# Side-chain changes in a minibinder against a Fletchervirus exonuclease

The most distinctive residue at this site is a tyrosine in a loop of the target, a RecB family exonuclease from Fletchervirus. Our 77-residue minibinder starts with its first helix and first strand gathered around that ring.

Target: MKYRYSYSRLECFRQCKLKFKYSYIDKISIPKDQTALIKGSYIHWLIEQSFKEEPIEVSKSYHNPLINADQYKEYNEIFEKFKETEKYKNIKDLPALGNEVNWALDSKLNPTNYYGNDYVIRGTIDYIAIKNRCAIIIDWKTGKTKDKKYIPDANQLALYAIWAEKVLNVDKIICQFVYVETNDFHTYTYTSDDLVPLKKQFAQDIMSIENEKAFIANPGILCNWCEFKSMCDSFKNSSYNRE

Starting binder: MSRRLRRALQRLERELSRELGSPVTLNVRRSYSFVIYPDPGGNVVTVGYRNPIRFPPDASPREIVRKIRRAVRRAAR

In silico complex, binder last:
């Protein structure tokens, strides 16, 4: 294998092969607004700490110099509102297995050691619980609710389910995107049979990237939000360039 | 994470998997850890989830490994 992957890298390639090349092969770094990323990271941390019996005091244990006092207040209020929802309360009552749980898959999409050298794709799962031989997996989303019809069947949660089906000795895996600010969620339910075609799709996606040579751009309306647009000749020469 | 710590955790993961007879998932953060593994009955066990295995943020790889090993062995008894 030439590369190591995450869901984000697979998604990047699907959106634009040239963007993948710029980002992960050429490793071009473009300064960009990271407010949404930093906000999400902090709110994820708040949620994780809220499930612990001995939580660390928030203001003393989390420090990011890129977050100002007004932003901390705003993000704390988002979390406190989420804590009052029935969704949060129901999740808190589950027999949780872990938060920020490491997972890793080898080239055959079988579980492997996270800290070893045999993984092809790895990451972390925000939340797992097991109840009645059912794994319950949650991914916290900040920002606007994404319409479910734009989420591929072979998505982030499907990777978590592939790992969980082999590791957790469960009959069913229920995965959710939980949108913290809007109190929305999308649910995906997997059995072993459901995962067979999804594993094939991920394996094909990975091999497509491994065999790609040209990395041809995919111009579209989304190029107006691409960090590489000012250097991308394909966008500059496309009908989507408005000057 | 330092290369020295990553290698130490890789070795510990293999060691504990061998001792427990099942795959072990190590979850190591800056100042705490927890561990997940299936027991012989097929039940999934978490060591240090609600009460984490704690260590100073500047703890050596040796100290981190020792604390994790001790906590897992105690729980497996």
């Amino acid at each position: 294998m030439k590369y190591r992957y995450s869901y984000s890298r697979l998604e990047c390639f699907r959106q634009c092969k040239l963007k993948f090349k710029y980002s992960y092969i050429d490793k071009i770094s473009i300064p960009k607004d990271q407010t949404a990323l930093i906000k999400g990271s902090y709110i994820h941390w708040l949620i994780e700490q809220s499930f612990k019996e001995e939580p660390i005091e928030v203001s003393k244990s989390y420090h990011n110099p890129l977050i100002n006092a007004d932003q901390y207040k705003e993000y704390n209020e988002i979390f406190e509102k989420f804590k009052e929802t029935e969704k949060y309360k129901n999740i808190k009552d589950l027999p949780a297995l872990g938060n920020e749980v490491n997972w890793a898959l080898d080239s055959k999409l079988n579980p492997t050691n996270y800290y070893g050298n045999d993984y092809v794709i790895r990451g972390t799962i925000d939340y797992i619980a097991i109840k009645n031989r059912c794994a319950i997996i949650i991914d916290w989303k900040t920002g606007k609710t994404k319409d479910k019809k734009y989420i591929p069947d072979a998505n982030q949660l499907a990777l978590y389910a592939i790992w969980a089906e082999k590791v957790l000795n469960v009959d069913k895996i229920i995965c959710q995107f939980v949108y913290v600010e809007t109190n929305d969620f999308h649910t995906y339910t997997y059995t072993s049979d459901d995962l067979v075609p999804l594993k094939k799709q991920f394996a094909q996606d990975i091999m497509s990237i491994e065999n790609e040579k040209a990395f041809i751009a995919n111009p579209g309306i989304l190029c107006n939000w691409c960090e590489f647009k000012s250097m991308c000749d394909s966008f500059k020469n496309s009908s989507y360039n408005r000057e | 994470m330092s290369r020295r710590l990553r290698r130490a955790l890789q070795r510990l993961e293999r060691e504990l998997s061998r001792e427990l007879g099942s795959p072990v998932t190590l979850n190591v953060r800056r100042s705490y850890s927890f561990v997940i593994y299936p027991d012989p009955g097929g039940n999934v066990v978490t060591v240090g989830y609600r009460n984490p295995i704690r260590f100073p943020p500047d703890a050596s790889p040796r100290e981190i490994v020792r604390k994790i090993r001790r906590a897992v062995r105690r729980a497996a008894r």

The tyrosine is the target's Y115, and the site extends across a strand (L97 to N102) to the end of a helix (K166 to L168). All structures and outcomes here are model predictions rather than experimental results. Each mutant is compared with the parent sequence, meaning the best design so far, which is replaced only when a mutant beats it.

## Y32F

The binder's loop residue Y32 hydrogen-bonds to the target's E48 and rests against its K52. If Y32F were made, binding would probably be unaffected, so the parent stays. Phenylalanine keeps the K52 contact but has no hydroxyl for E48, and the binder's V28 loses its backbone hydrogen bond to target Y115. Neither bond appears essential.

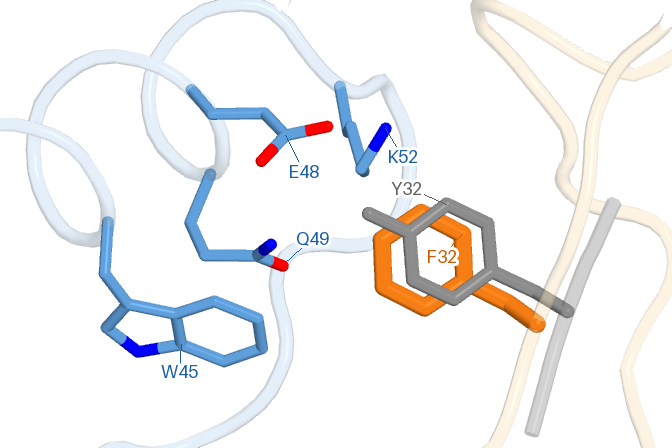
Y32F near target E48 and K52, with the old side chain in gray, the new one in orange and target residues in blue. The close-ups each come from a single predicted structure, whose polar contacts are dashed; the description keeps to bonds found in a majority of the models.

## N27F

N27, in the binder's first strand, lies against the target's N102 and hydrogen-bonds to its backbone. The N27F mutant should bind far less tightly than the parent. No reliable bound arrangement emerges, probably because a bulky ring cannot replace a small amide that pairs with the target's backbone.

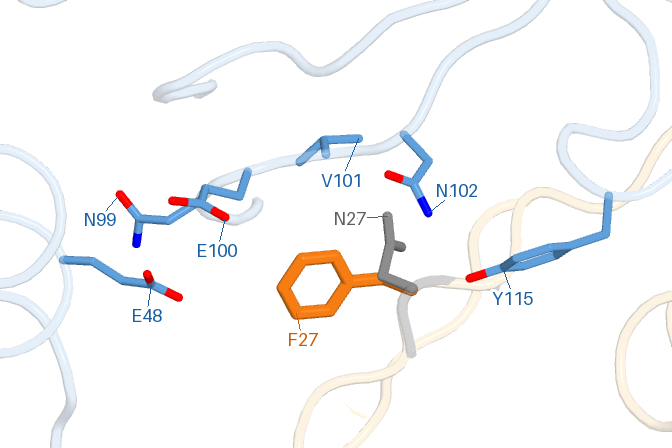
N27F beside target E100, V101 and N102.

## M1W

The binder's N-terminal M1 leans on target Y115. With M1W, predicted binding comes out weaker. Tryptophan finds no lasting contact, and the V28 bond to Y115 disappears, although binder E13 and S17 pick up target Y114 and N113, respectively. Flexible methionine may simply settle against the ring more easily.

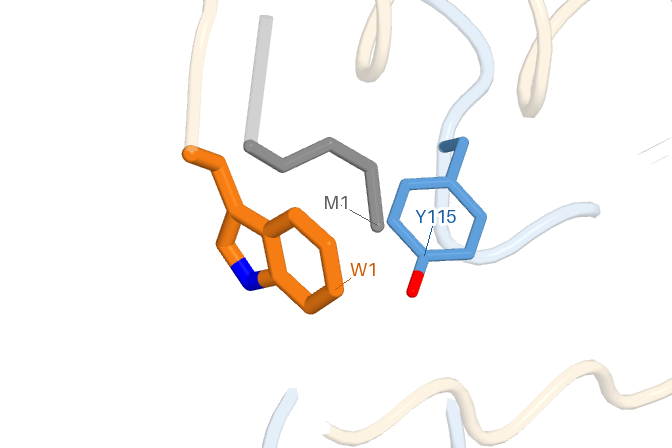
M1W and target Y115.

## P23L + Y49V

Both are binder loop positions. P23 has no stable contact, while Y49 covers target A96 to N99 and hydrogen-bonds to N99. If both changes were made, binding would probably improve, and this mutant becomes the parent.

L23 now lies against target P111, T112 and N113, and V49 keeps only L97 and G98. Binder R50 gains a salt bridge to target E53, T46 loses its bond to the target's L97 backbone, and binder R6 ends up near the like charges of target R4 and R122. Leucine's added nonpolar surface is a plausible source of the gain, but neither change is tested alone.

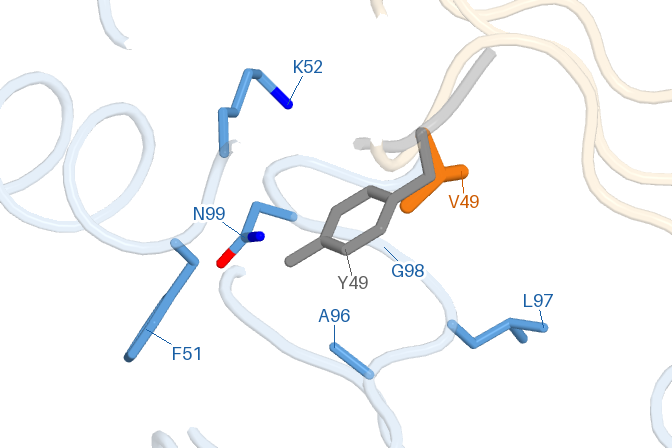
Y49V beside target A96, L97, G98 and N99.

## L9W + R54I

L9, in the binder's first helix, sits against target Y115, and the binder's loop residue R54 starts out hydrogen-bonded to the target's E54 backbone. This mutant should bind much more weakly than the parent. The model cannot place it with confidence. Tryptophan might crowd Y115, and isoleucine cannot make arginine's side-chain bond, but the pair does not separate these effects.

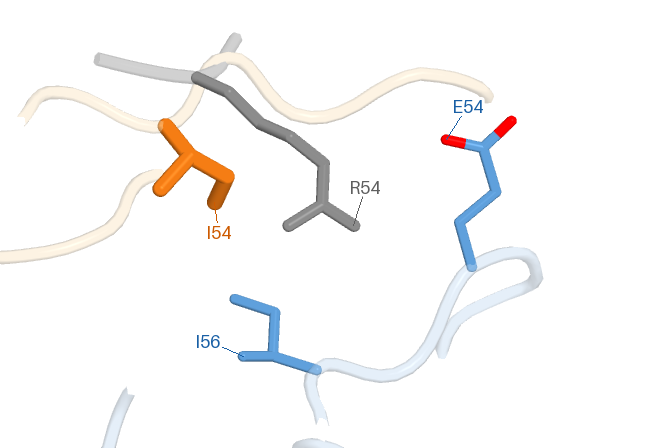
R54I near target E54 and I56, with the mutant overlaid on the earlier design's pose.

## L9N

Here only the binder's leucine against target Y115 changes. With L9N, computed binding comes out far weaker. Again there is no dependable docked structure. Asparagine is polar and a poorer helix former, so leucine probably matters for covering the tyrosine, supporting the binder's helix, or both.

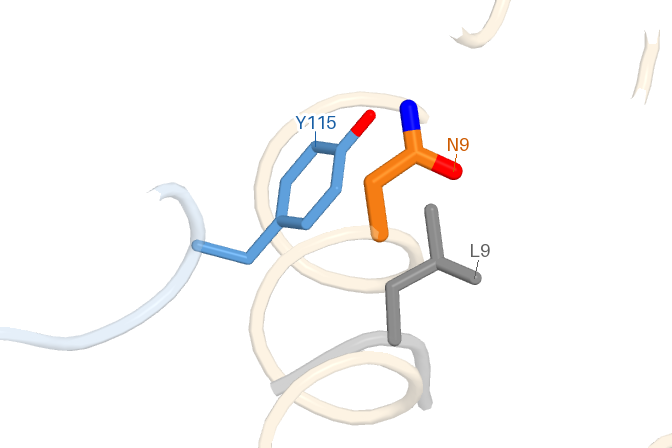
L9N near target Y115, with the mutant overlaid on the earlier design's pose.

## R29K

In the current parent, the binder's loop residue R29 just rests on target E100. If R29K were made, binding would probably strengthen, so the change is carried forward. Lysine keeps that contact and hydrogen-bonds to both the E100 backbone and target N102. The charge is the same, which suggests that its compact amino group fits among these acceptors better than arginine's broad tip.

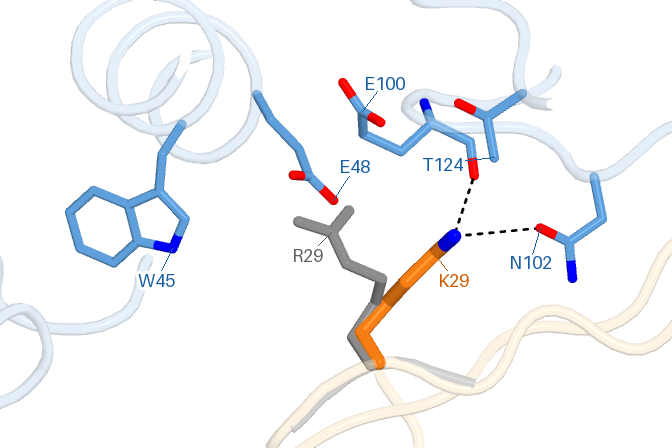
R29K among target E48, E100, N102 and T124.

## V49P

The binder's V49 sits on target L97. The V49P mutant should bind less well than the parent. Proline only grazes L97 and G98. Its ring folds back onto its own backbone, which likely costs reach and may constrain the loop.

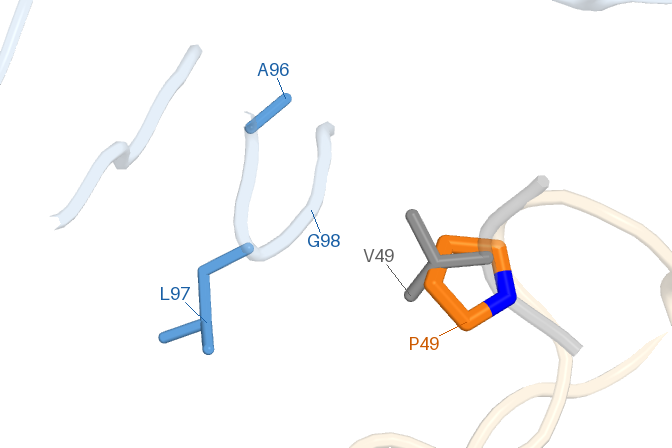
V49P beside target A96, L97 and G98.

## P38R

P38, in the binder's second strand, only brushes target V167. With P38R, predicted binding comes out stronger, giving a new parent. Arginine hydrogen-bonds to the backbone of target K166 and lies against N169, while the binder's R50 salt bridge to target E53 drops away. Helix ends expose carbonyl oxygens, so a long, positive donor plausibly suits this spot.

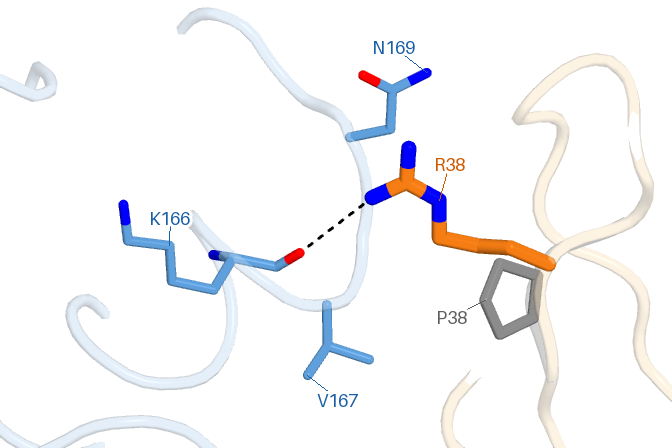
P38R beside target K166, V167 and N169.

## R50A

The binder's loop residue R50 now has no persistent partner on the target. If R50A were made, binding would probably be unchanged, and the parent stands. Alanine makes no steady contact either, suggesting that the earlier salt bridge is dispensable.

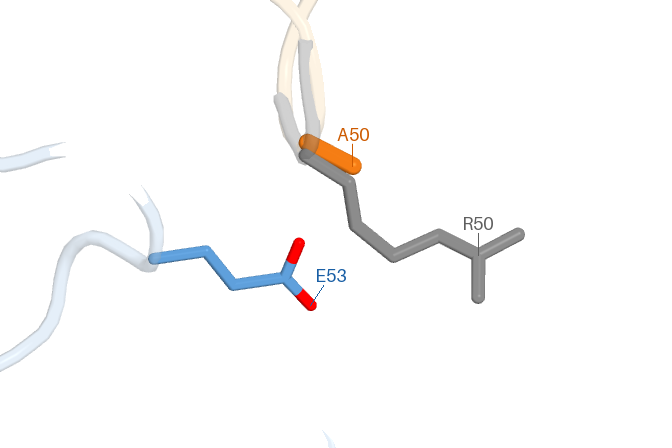
R50A and target E53.

## N51R + V65A

Neither N51, in a binder loop, nor V65, in its second helix, holds a contact with the target. This mutant should bind about as well as the parent, and is not kept. Both new side chains also stay unengaged, so extra positive charge alone seems to buy little here.

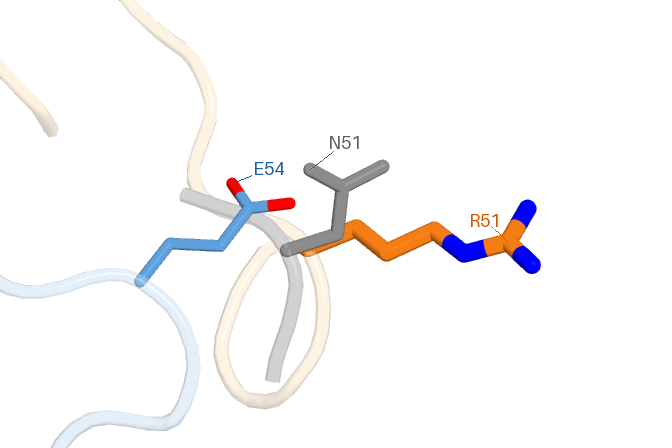
N51R and target E54.

## L26V + F34V

Binder L26, in the first strand, touches target Y115 and makes a backbone hydrogen bond to N102. F34, in the second strand, rests on target V101. With both changes, modelled binding comes out much weaker.

V26 keeps the backbone bond but no longer reaches Y115, and V34 loses V101. The binder's V28–Y115, K29–N102 and V49–L97 contacts with the target go too. Shorter side chains probably leave gaps that loosen the wider interface, though the loss cannot be assigned to either change.

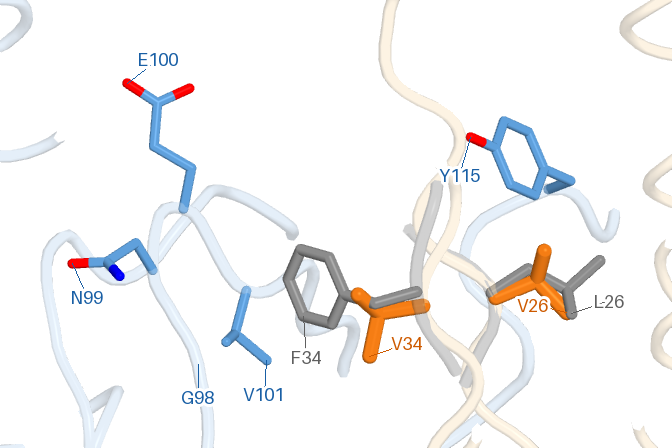
L26V + F34V near target E100, V101 and Y115.

## Q10T

Q10, in the binder's first helix, lies against target Y115 and G116. If Q10T were made, binding would probably stay the same, so glutamine remains. Threonine keeps both contacts and adds a hydrogen bond to the Y115 backbone. The contacts do not explain why this brings no gain.

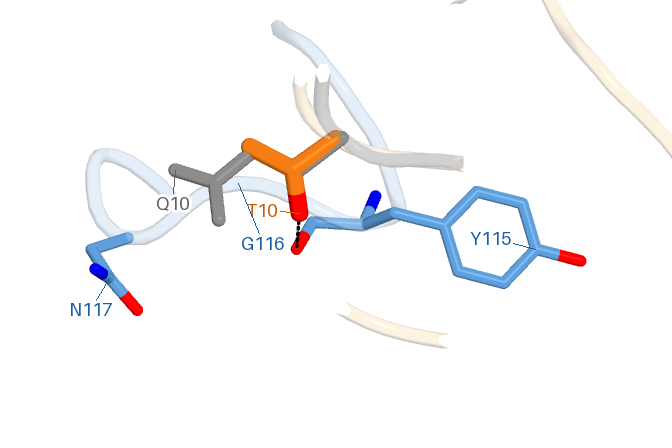
Q10T beside target Y115, G116 and N117.

## R50H

Back in the binder's loop, R50 still lacks a steady contact. The R50H mutant should bind just as the parent does, and is not adopted. Like alanine, histidine finds no partner, so this position looks permissive.

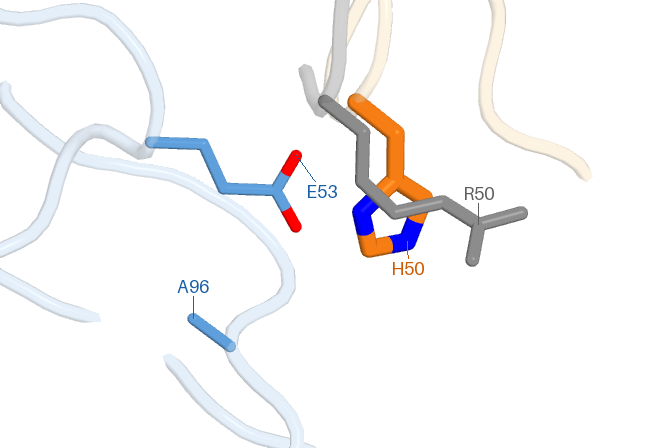
R50H near target E53 and A96.

## N27W

Binder N27 is the amide bonded to the target's N102 backbone. With N27W, predicted binding comes out far weaker. Tryptophan spreads over target E100, V101 and N102 and bonds to the E100 backbone instead. Binder K29 gains a salt bridge to E100 but loses N102, and F34 comes off V101. Together with N27F, this suggests that large rings here disturb the fit around them.

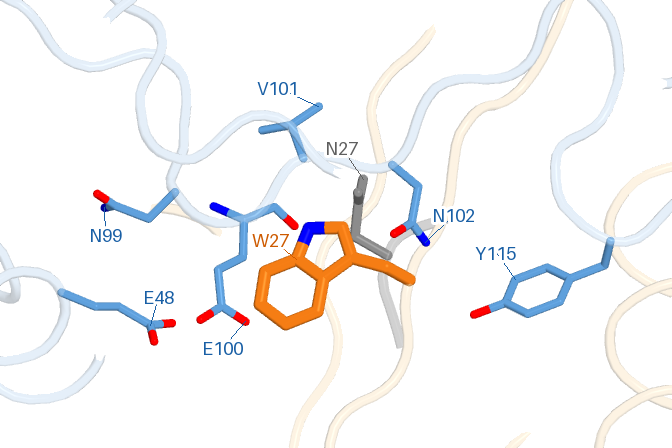
N27W beside target E100, V101 and N102.

## R54N

The binder's R54 now makes only glancing contact with target E54. If R54N were made, binding would probably be unaltered, leaving the parent in place. Asparagine has no lasting contact. Arginine thus seems dispensable, which hints that L9W drives the L9W + R54I loss without proving it.

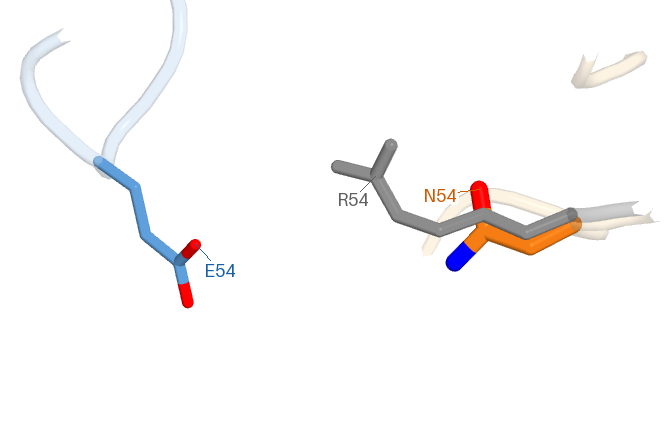
R54N and target E54.

## R38H

Binder R38 bonds to the target's K166 backbone and touches N169. The R38H mutant should match the parent in binding, so arginine is retained. Histidine rests on target V167 and bonds to that backbone instead. Either donor apparently satisfies the end of this helix.

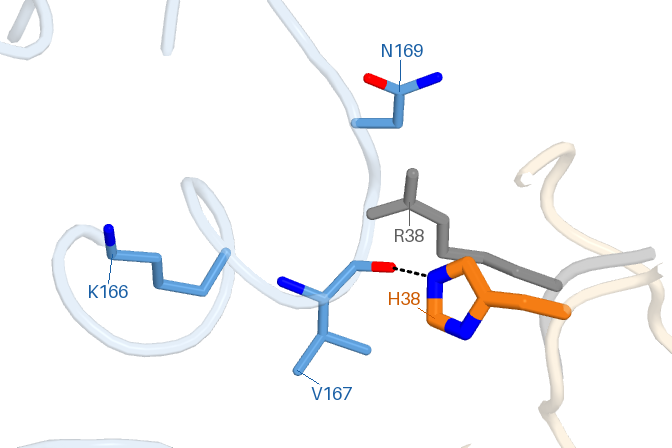
R38H beside target K166, V167 and N169.

## What this target wants

The best design carries P23L + R29K + P38R + Y49V. It is predicted to bind far better than the starting binder, with a confidently modelled interface.

Final binder: MSRRLRRALQRLERELSRELGSLVTLNVKRSYSFVIYRDPGGNVVTVGVRNPIRFPPDASPREIVRKIRRAVRRAAR

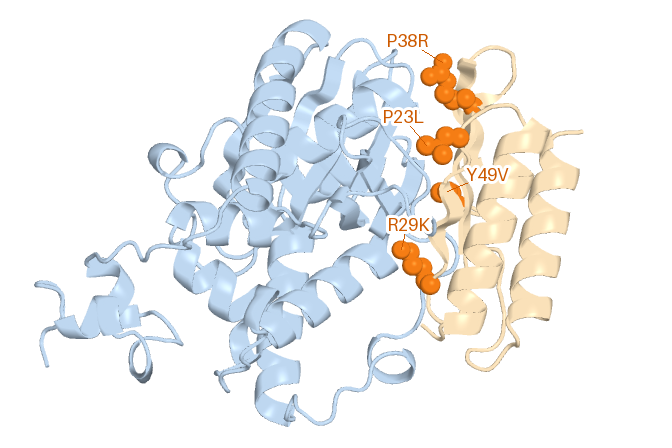
The final complex, with the target in pale blue, the binder in pale orange and side chains that differ from the start as orange spheres.

The predictions favor nonpolar cover for target Y115 from binder M1, L9 and L26, and for target V101 from F34. Binder I36, T46 and V49 meet target L97, and V44 meets I130 and L168, though of these only position 49 is varied. L23 against the target's P111 to N113 loop is favored together with V49.

Along the target's E100 to N102 stretch, the preference is for well-fitted hydrogen bond donors: asparagine at binder position 27 and lysine at 29. At the helix end around target K166 and V167, binder position 38 does well with arginine or histidine. Positions 10, 32, 50, 51, 54 and 65 accept at least one alternative without predicted benefit.

The predictions argue against large aromatics at 27, asparagine at 9, tryptophan at 1 (and possibly 9), proline at 49, and shrinking 26 and 34 together.